# A nanobody against a TetR-like protein

The target was a TetR-like C-terminal domain-containing protein from Bacillaceae.

Target sequence: MHLTSNAIKIFAHVEKHSKFYALIVKSKVLNSFQSEICTTLKTLALEDLIAKRTDLTVDPHLLASFYSYAIYGIILEWINGGFKHSSIFMAEQLLEIIKMKRGNL

Starting nanobody, numbered sequentially rather than by an antibody scheme: QVQLQESGGGLVQPGGSLRLSCAASGSIISKANMGWYRQAPGKQREPVAISIAGGITYYAEPVKGRFTISRDNAQNKVYLQMNSLKPEDTAVYYCWLLDLASFRDSWGQGTQVTVSS

Co-folded model of the target and the binder:
């Protein structure tokens, strides 16, 4: 199964900066950082949607926004669990989750 | 090309203070996530203080209440005020910049802080 370059890029980035992400997540302040990272995740998700589909029945900006928050939630789970899975495993799990949703559509 | 240059390190007695400075070029710090990391001998580099775009700050537990990160956007500088220094704070301190839009980060060359009697 082939991983998208942006899925790999996202989790590789978070793993590279794991101590930064752990510091921010363990703080008591839920805040503007979520908005900042989700903006980048939306941009990356939109790139993938445009590259892979030409006839979406859903507004691609809404779909990219949906994925950005879903991806952020998976990132939070990984950080809070102590980065126990590899970045490649995390990217593979994201892809499988996306395939499950498309299989129901 | 982003360049970061630290200054202000040195030798100080326990309980003393230092102020580190980081001058940035090639990027506007008001739009960047900035921070200070440190690396003690034989240890991995670790974050000490983070200032995200928009100004919210985060501190590692060992330095909370003793260290303060701040910005001077007009001079494109970030600072680390270090008070009540302990021998455990001895390390090379690195300025760090992260651009979340590109996932690119930049490091300074480091400045040595030594806390010793």
């Amino acid at each position: 199964m082939h991983l998208t370059s942006n899925a790999i890029k996202i989790f590789a980035h978070v793993e590279k900066h794991s101590k930064f992400y752990a510091l921010i997540v363990k703080s008591k302040v839920l805040n503007s950082f979520q908005s900042e990272i989700c903006t980048t995740l939306k941009t990356l998700a939109l790139e993938d949607l445009i590259a892979k589909r030409t006839d979406l029945t859903v507004d691609p900006h809404l779909l990219a926004s949906f994925y950005s928050y879903a991806i952020y939630g998976i990132i939070l789970e990984w950080i809070n669990g102590g980065f126990k899975h590899s970045s490649i495993f995390m990217a593979e799990q994201l892809l499988e989750i996306i395939k499950m949703k498309r299989g129901n559509l | 090309q982003v360049q970061l240059q630290e200054s202000g390190g040195g030798l100080v007695q326990p309980g003393g203070s230092l102020r580190l400075s980081c001058a940035a070029s090639g990027s506007i710090i008001s739009k960047a996530n900035m921070g200070w990391y440190r690396q003690a001998p034989g240890k991995q580099r670790e974050p000490v203080a983070i200032s995200i775009a928009g100004g919210i700050t985060y501190y590692a537990e060992p330095v909370k209440g003793r260290f303060t990160i701040s910005r001077d956007n007009a001079q494109n500088k970030v600072y680390l005020q270090m008070n009540s220094l302990k021998p455990e704070d001895t390390a090379v301190y690195y300025c760090w910049l992260l651009d979340l839009a590109s996932f690119r980060d930049s490091w300074g060359q480091g400045t040595q802080v030594t806390v010793s009697s």

Every structure and outcome here came from computational prediction, not from experiment.

## CDR3 against the target's helices

The first step combined W96L and F103L. The nanobody's W96 lay against the target's H17 and F20, and F103 reached the target's K9, I10, H13, T40 and L44. The pair was predicted to weaken binding, and the starting design remained the incumbent, the best so far. L96 lost H17, while L103 lost T40 and L44. Leucine was probably too small to replace a ring at one or both sites.

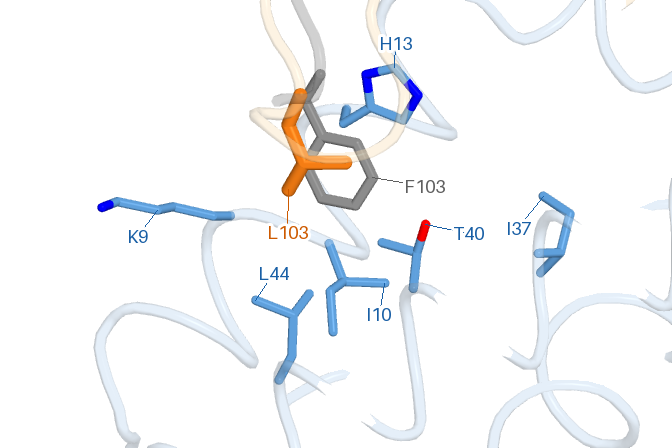
F103L beside target K9, I10, H13, T40 and L44, with the old side chain gray, the new one orange and the target's residues blue. Only one of the repeated predictions is pictured each time, with dashes for its possible hydrogen bonds; some don't hold up in repeat predictions, and the text doesn't count them.

Next came L100I. L100 touched the target's F33, E36 and I37, and its backbone hydrogen-bonded to T40. Predicted binding was about unchanged, so the incumbent stayed. I100 kept those neighbors, though it met T40 without the hydrogen bond. The site seemed to accept either branched hydrophobic shape.

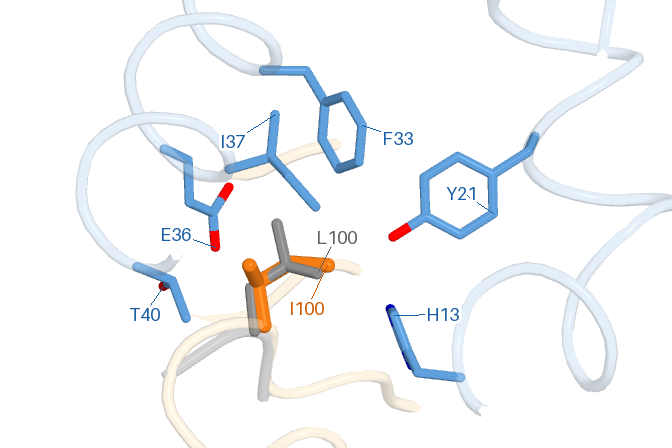
L100I with target F33, E36, I37 and T40.

## CDR1, CDR2 and the base of CDR3

N33I and Y58E entered together. The nanobody's N33 had hydrogen-bonded to the target's E36, and Y58 had rested on the target's L23, I24 and S27. A predicted gain made this the new incumbent. I33 met the target's F20 and F33, while E58 touched L23, S27 and V29. Covering aromatic surface may have been worth more than the hydrogen bond, although this step could not apportion the credit.

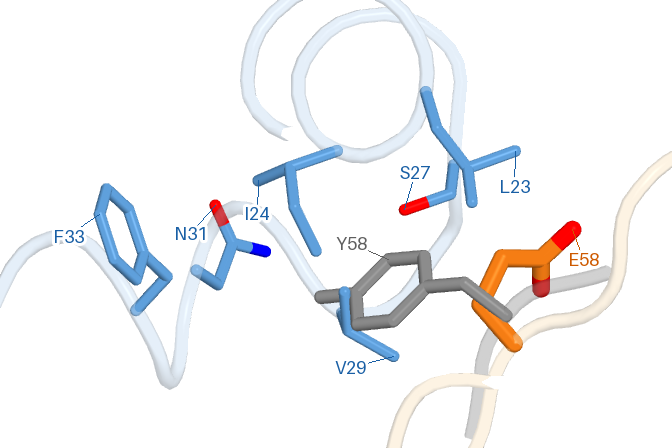
Y58E with target L23, I24, S27 and V29.

The following step paired A53S with D105N. A53 only grazed the target's E36, whereas D105 formed a salt bridge with the target's K16 and lay against H17. The result was a large predicted loss, and both replacements were dropped. S53 hydrogen-bonded to E36 and N105 to H17, but the salt bridge was gone. The new neutral bonds apparently could not make up for the charge pair.

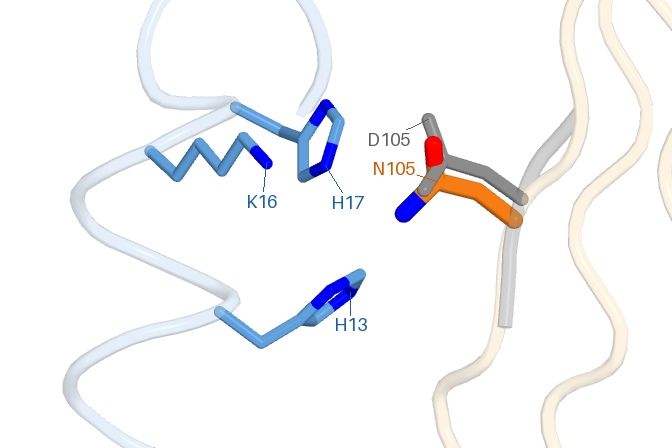
D105N with target K16 and H17.

E58S and L98V shortened side chains that touched the target's L23, S27 and V29, and its H13, respectively. Together they were predicted to weaken binding greatly and were discarded. S58 scarcely reached its neighbors, V98 still met H13, and the framework's Q44 lost its hydrogen bond to the target's K19. The smaller residues may have let the nanobody settle differently.

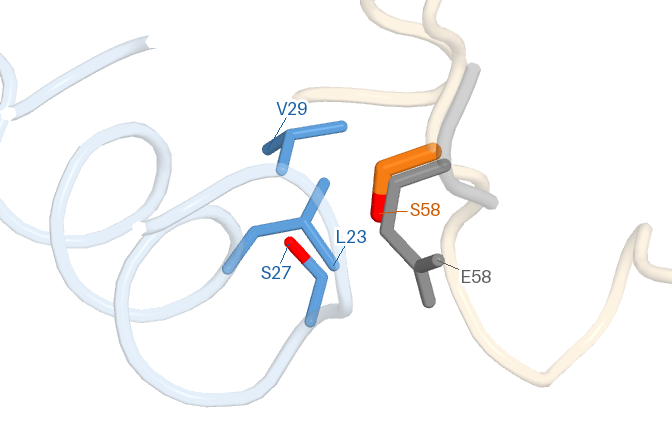
E58S with target L23, S27 and V29.

W96Y and L98N changed the residues lying against the target's H17 and F20, and against its H13. The incumbent stood, because the pair gave a large predicted loss. Y96 retained the tryptophan's partners, but N98 left H13 and hydrogen-bonded to the target's Y21. Losing nonpolar cover at 98 was a plausible cause, though the smaller ring at 96 could also have contributed.

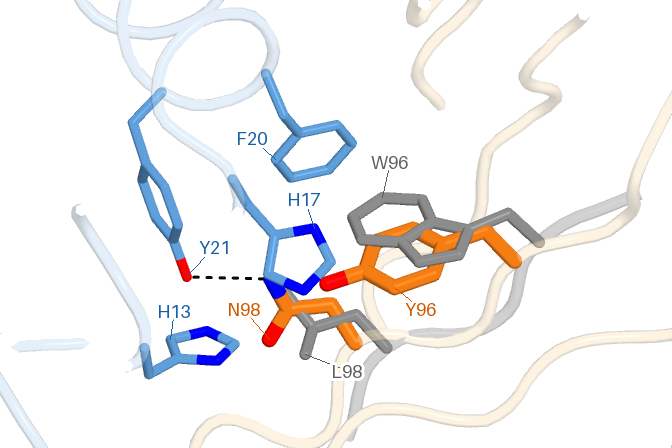
W96Y and L98N with target H13, H17, F20 and Y21.

Y59V replaced a tyrosine that made only glancing contact with the target's L23. It was predicted to strengthen binding and joined the incumbent. V59 remained just as peripheral, so its own contacts did not explain the gain. The nanobody's I50 now reached the target's L23 and I24, suggesting an indirect adjustment of CDR2.

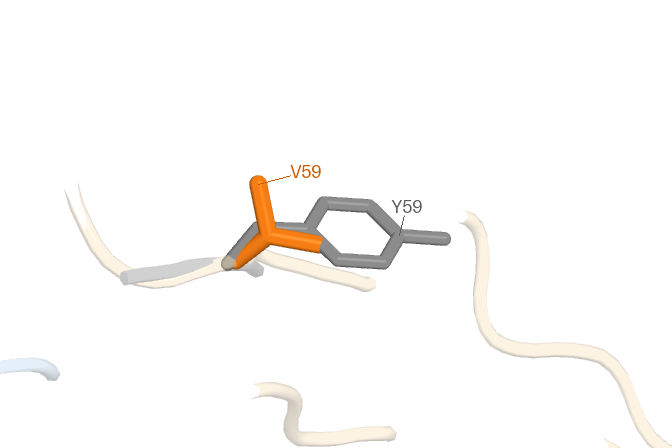
Y59V, with no target residue close enough to be drawn.

L98Y was then combined with D105T. In this incumbent, L98 touched the target's H13 and F20, and D105 engaged K16 and H17. A large predicted loss ruled the pair out. Y98 added hydrogen bonds to the target's H13 and Y21, but T105 lost the salt bridge, and the nanobody's W96 and F103 both shed contacts. The missing charge, crowding by the tyrosine, or both may have been responsible.

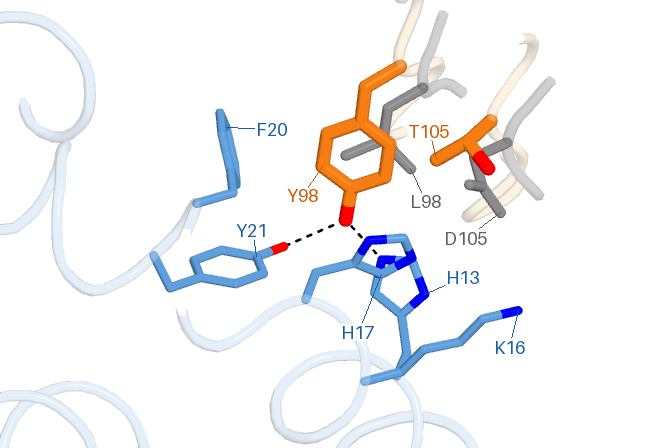
L98Y and D105T with target H13, K16, H17, F20 and Y21.

## The surface around target F20, F33 and E36

I50S and A53N made CDR2 more polar. I50 had covered the target's F20, L23 and I24, and the backbone of A53 now hydrogen-bonded to the target's E36. Predicted binding fell sharply, leaving the incumbent in place. S50 reached only F20, and N53 had no stable partner. Uncovering a hydrophobic patch and losing the backbone bond could each have been costly.

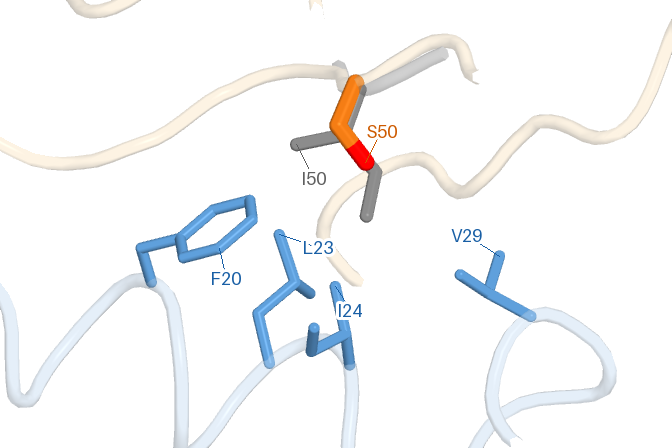
I50S with target F20, L23 and I24.

W96M, made alone, removed the ring that lay against the target's H17 and F20. It brought a predicted loss and was not kept. M96 held F20 but not H17, just as leucine had, and the nanobody's Q44 lost its bond to the target's K19. A flexible hydrophobic chain seemed a poor substitute for the broad indole face.

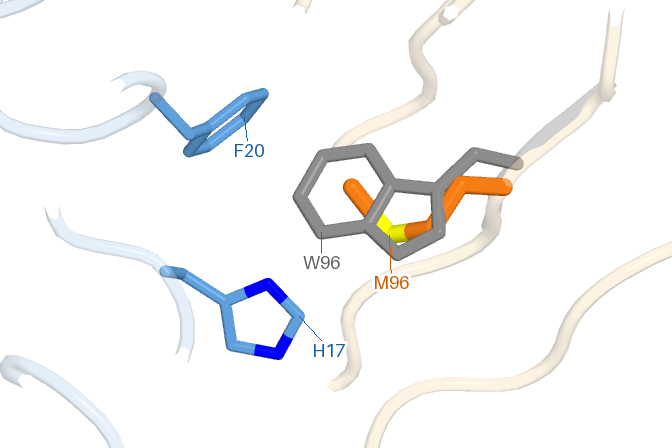
W96M with target H17 and F20.

A53I and I56A followed, at the alanine whose backbone bonded to the target's E36 and the isoleucine touching the target's V29. The pair was predicted to strengthen binding and became the incumbent. I53 kept the backbone bond and added side-chain contact with E36, while A56 still reached V29. The nanobody's I52 gained the target's F33 and E36, and the backbone of G54 also bonded to E36. Shifting bulk along the loop probably seated it better, though neither replacement was tested alone.

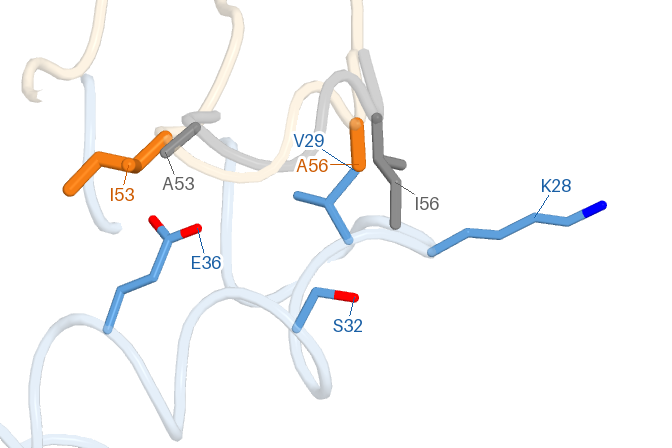
A53I and I56A with target V29, S32 and E36.

I33T put a smaller, more polar residue where the nanobody's I33 met the target's F20 and F33. The outcome was a predicted loss, so isoleucine stayed. T33 kept only F20, and the backbone bonds from I53 and G54 to the target's E36 disappeared. This suggested that I33 both covered aromatic surface and helped position CDR2.

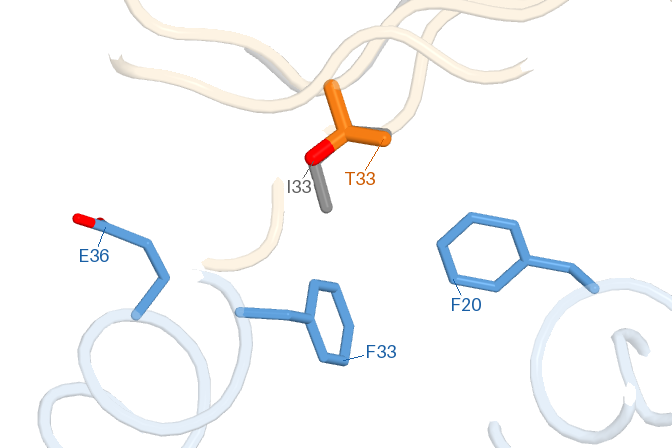
I33T with target F20, F33 and E36.

## Side chains and backbone in CDR2 and CDR3

I50N and L100N introduced amides. I50 covered the target's F20, L23 and I24, while L100 touched E36 and I37 and made a backbone bond to T40. The combination was predicted to weaken binding markedly and was set aside. N50 kept only F20, and N100 only its backbone bond. Asparagine is close to these residues in size, so its polarity was the likely problem at one or both sites.

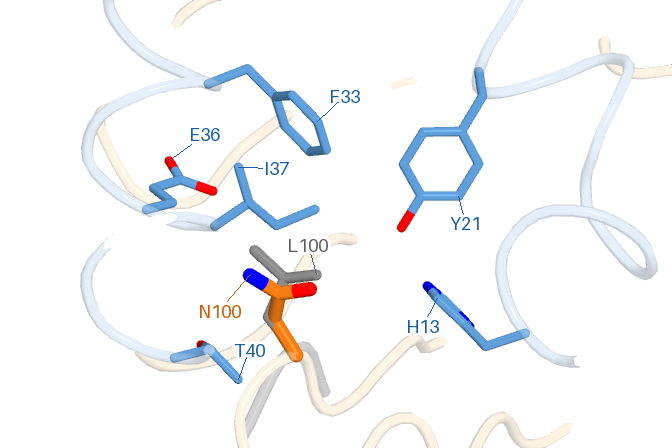
L100N with target E36, I37 and T40.

L98N returned, this time with F103Q. L98 lay against the target's H13, and F103 spanned K9, I10, H13, T40 and L44. With a large predicted loss, neither was carried forward. Both amides hardly met the target, and the nanobody's L100 lost its backbone bond to T40. CDR3 probably needed nonpolar bulk to stay seated here.

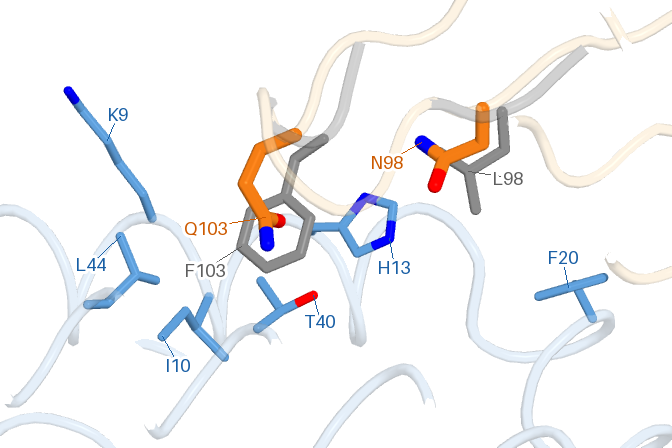
L98N and F103Q with target K9, I10, H13, T40 and L44.

Another step joined L100I to D105Q, altering the leucine beside the target's E36, I37 and T40 and the aspartate beside K16 and H17. The incumbent held, as the predicted loss was large. I100 touched the target's F33 and I37 and kept the backbone bond, while Q105 hydrogen-bonded to H17 but made no salt bridge. Since L100I alone had been neutral in the starting design, D105Q was the likelier cause.

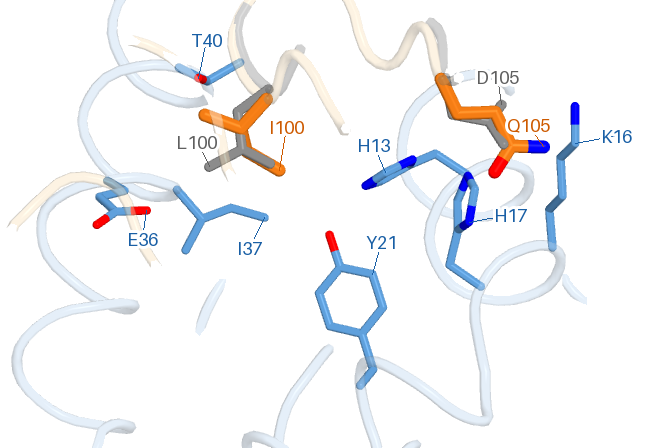
L100I and D105Q with target K16, H17, I37 and T40.

G54E and T57E added negative charge to CDR2. The backbone of G54 bonded to the target's E36, and T57 merely brushed the target's V29. These replacements were predicted to weaken binding and were not adopted. E54 found no lasting contact, E57 only skimmed the target's K28 and V29, and I53 lost its backbone bond to E36. Repulsion from E36 or the loss of glycine's flexibility may have displaced the loop.

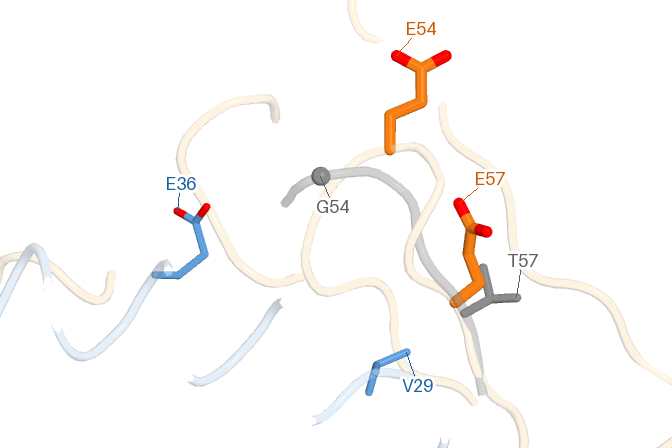
G54E and T57E with target V29 and E36.

D105N was then made by itself, removing the charge that paired with the target's K16 next to H17. It produced a large predicted loss and was rejected. N105 hydrogen-bonded to H17 but formed no salt bridge. Because asparagine nearly matches aspartate in shape, this pointed to the charge, consistent with every earlier replacement at 105.

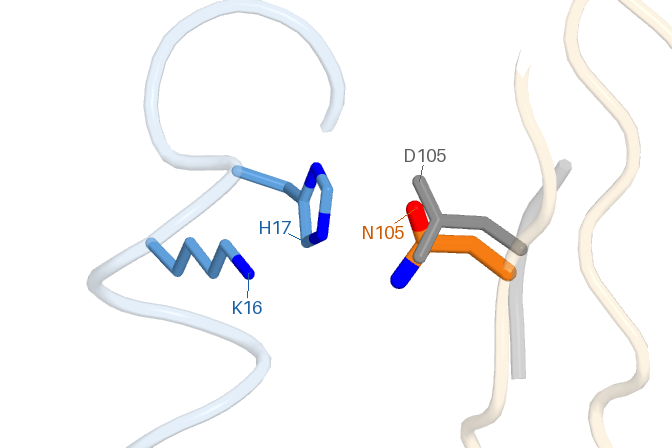
D105N with target K16 and H17.

I52T and I53P changed adjacent isoleucines. I52 touched the target's V29, S32, F33 and E36, and I53 held E36 through both side chain and backbone. The pair was predicted to weaken binding severely, and the incumbent was retained. T52 hydrogen-bonded to S32 but lost F33 and E36. Proline has no backbone NH to donate, which probably explained the missing bond at 53. G54's bond to E36 and D105's salt bridge also vanished, suggesting a wider shift.

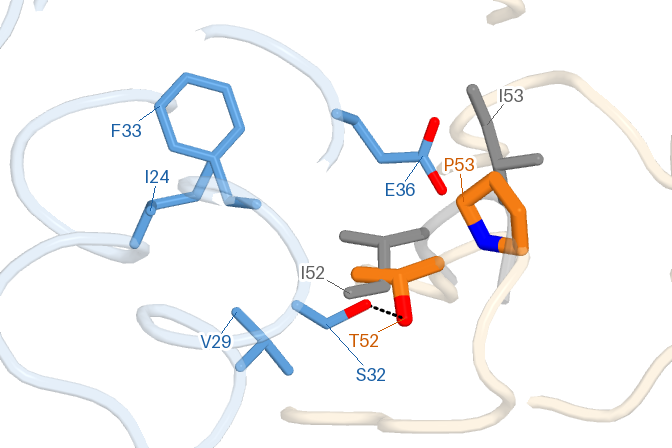
I52T and I53P with target V29, S32, F33 and E36.

## What the target wants from a binder

The best design carried N33I, A53I, I56A, Y58E and Y59V. It showed a large predicted gain over the start, and its interface was modelled with confidence.

Final sequence: QVQLQESGGGLVQPGGSLRLSCAASGSIISKAIMGWYRQAPGKQREPVAISIIGGATEVAEPVKGRFTISRDNAQNKVYLQMNSLKPEDTAVYYCWLLDLASFRDSWGQGTQVTVSS

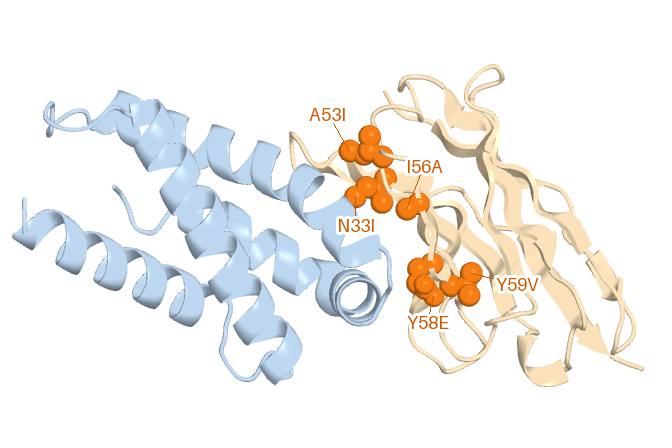
The final complex, with the target pale blue, the nanobody pale orange and the side chains that differ from the start as orange spheres.

The predictions favored a largely hydrophobic binding face with a few precisely placed polar groups. Single replacements gave the clearest evidence: the nanobody did best with aspartate at 105 opposite the target's K16, tryptophan at 96 against H17 and F20, and isoleucine at 33 against F20 and F33. Valine was preferred to tyrosine at the peripheral position 59.

Paired replacements suggested keeping the nanobody's F103 across the target's K9, I10, H13, T40 and L44, its L98 against H13, and its I50 and I52 over the surface running from F20 to F33. Position 100 accepted leucine or isoleucine near the target's I37. The favored CDR2 offered the backbone of I53 and G54 to the target's E36, with A56 and E58 alongside.

The predictions argued against neutralizing position 105, shrinking the aromatic residues of CDR3, or trading hydrophobic cover for polar side chains, even ones that made new hydrogen bonds. Designs with proline at 53 or glutamate at 54 also fared worse, so the backbone facing the target's E36 appeared best left free to bond.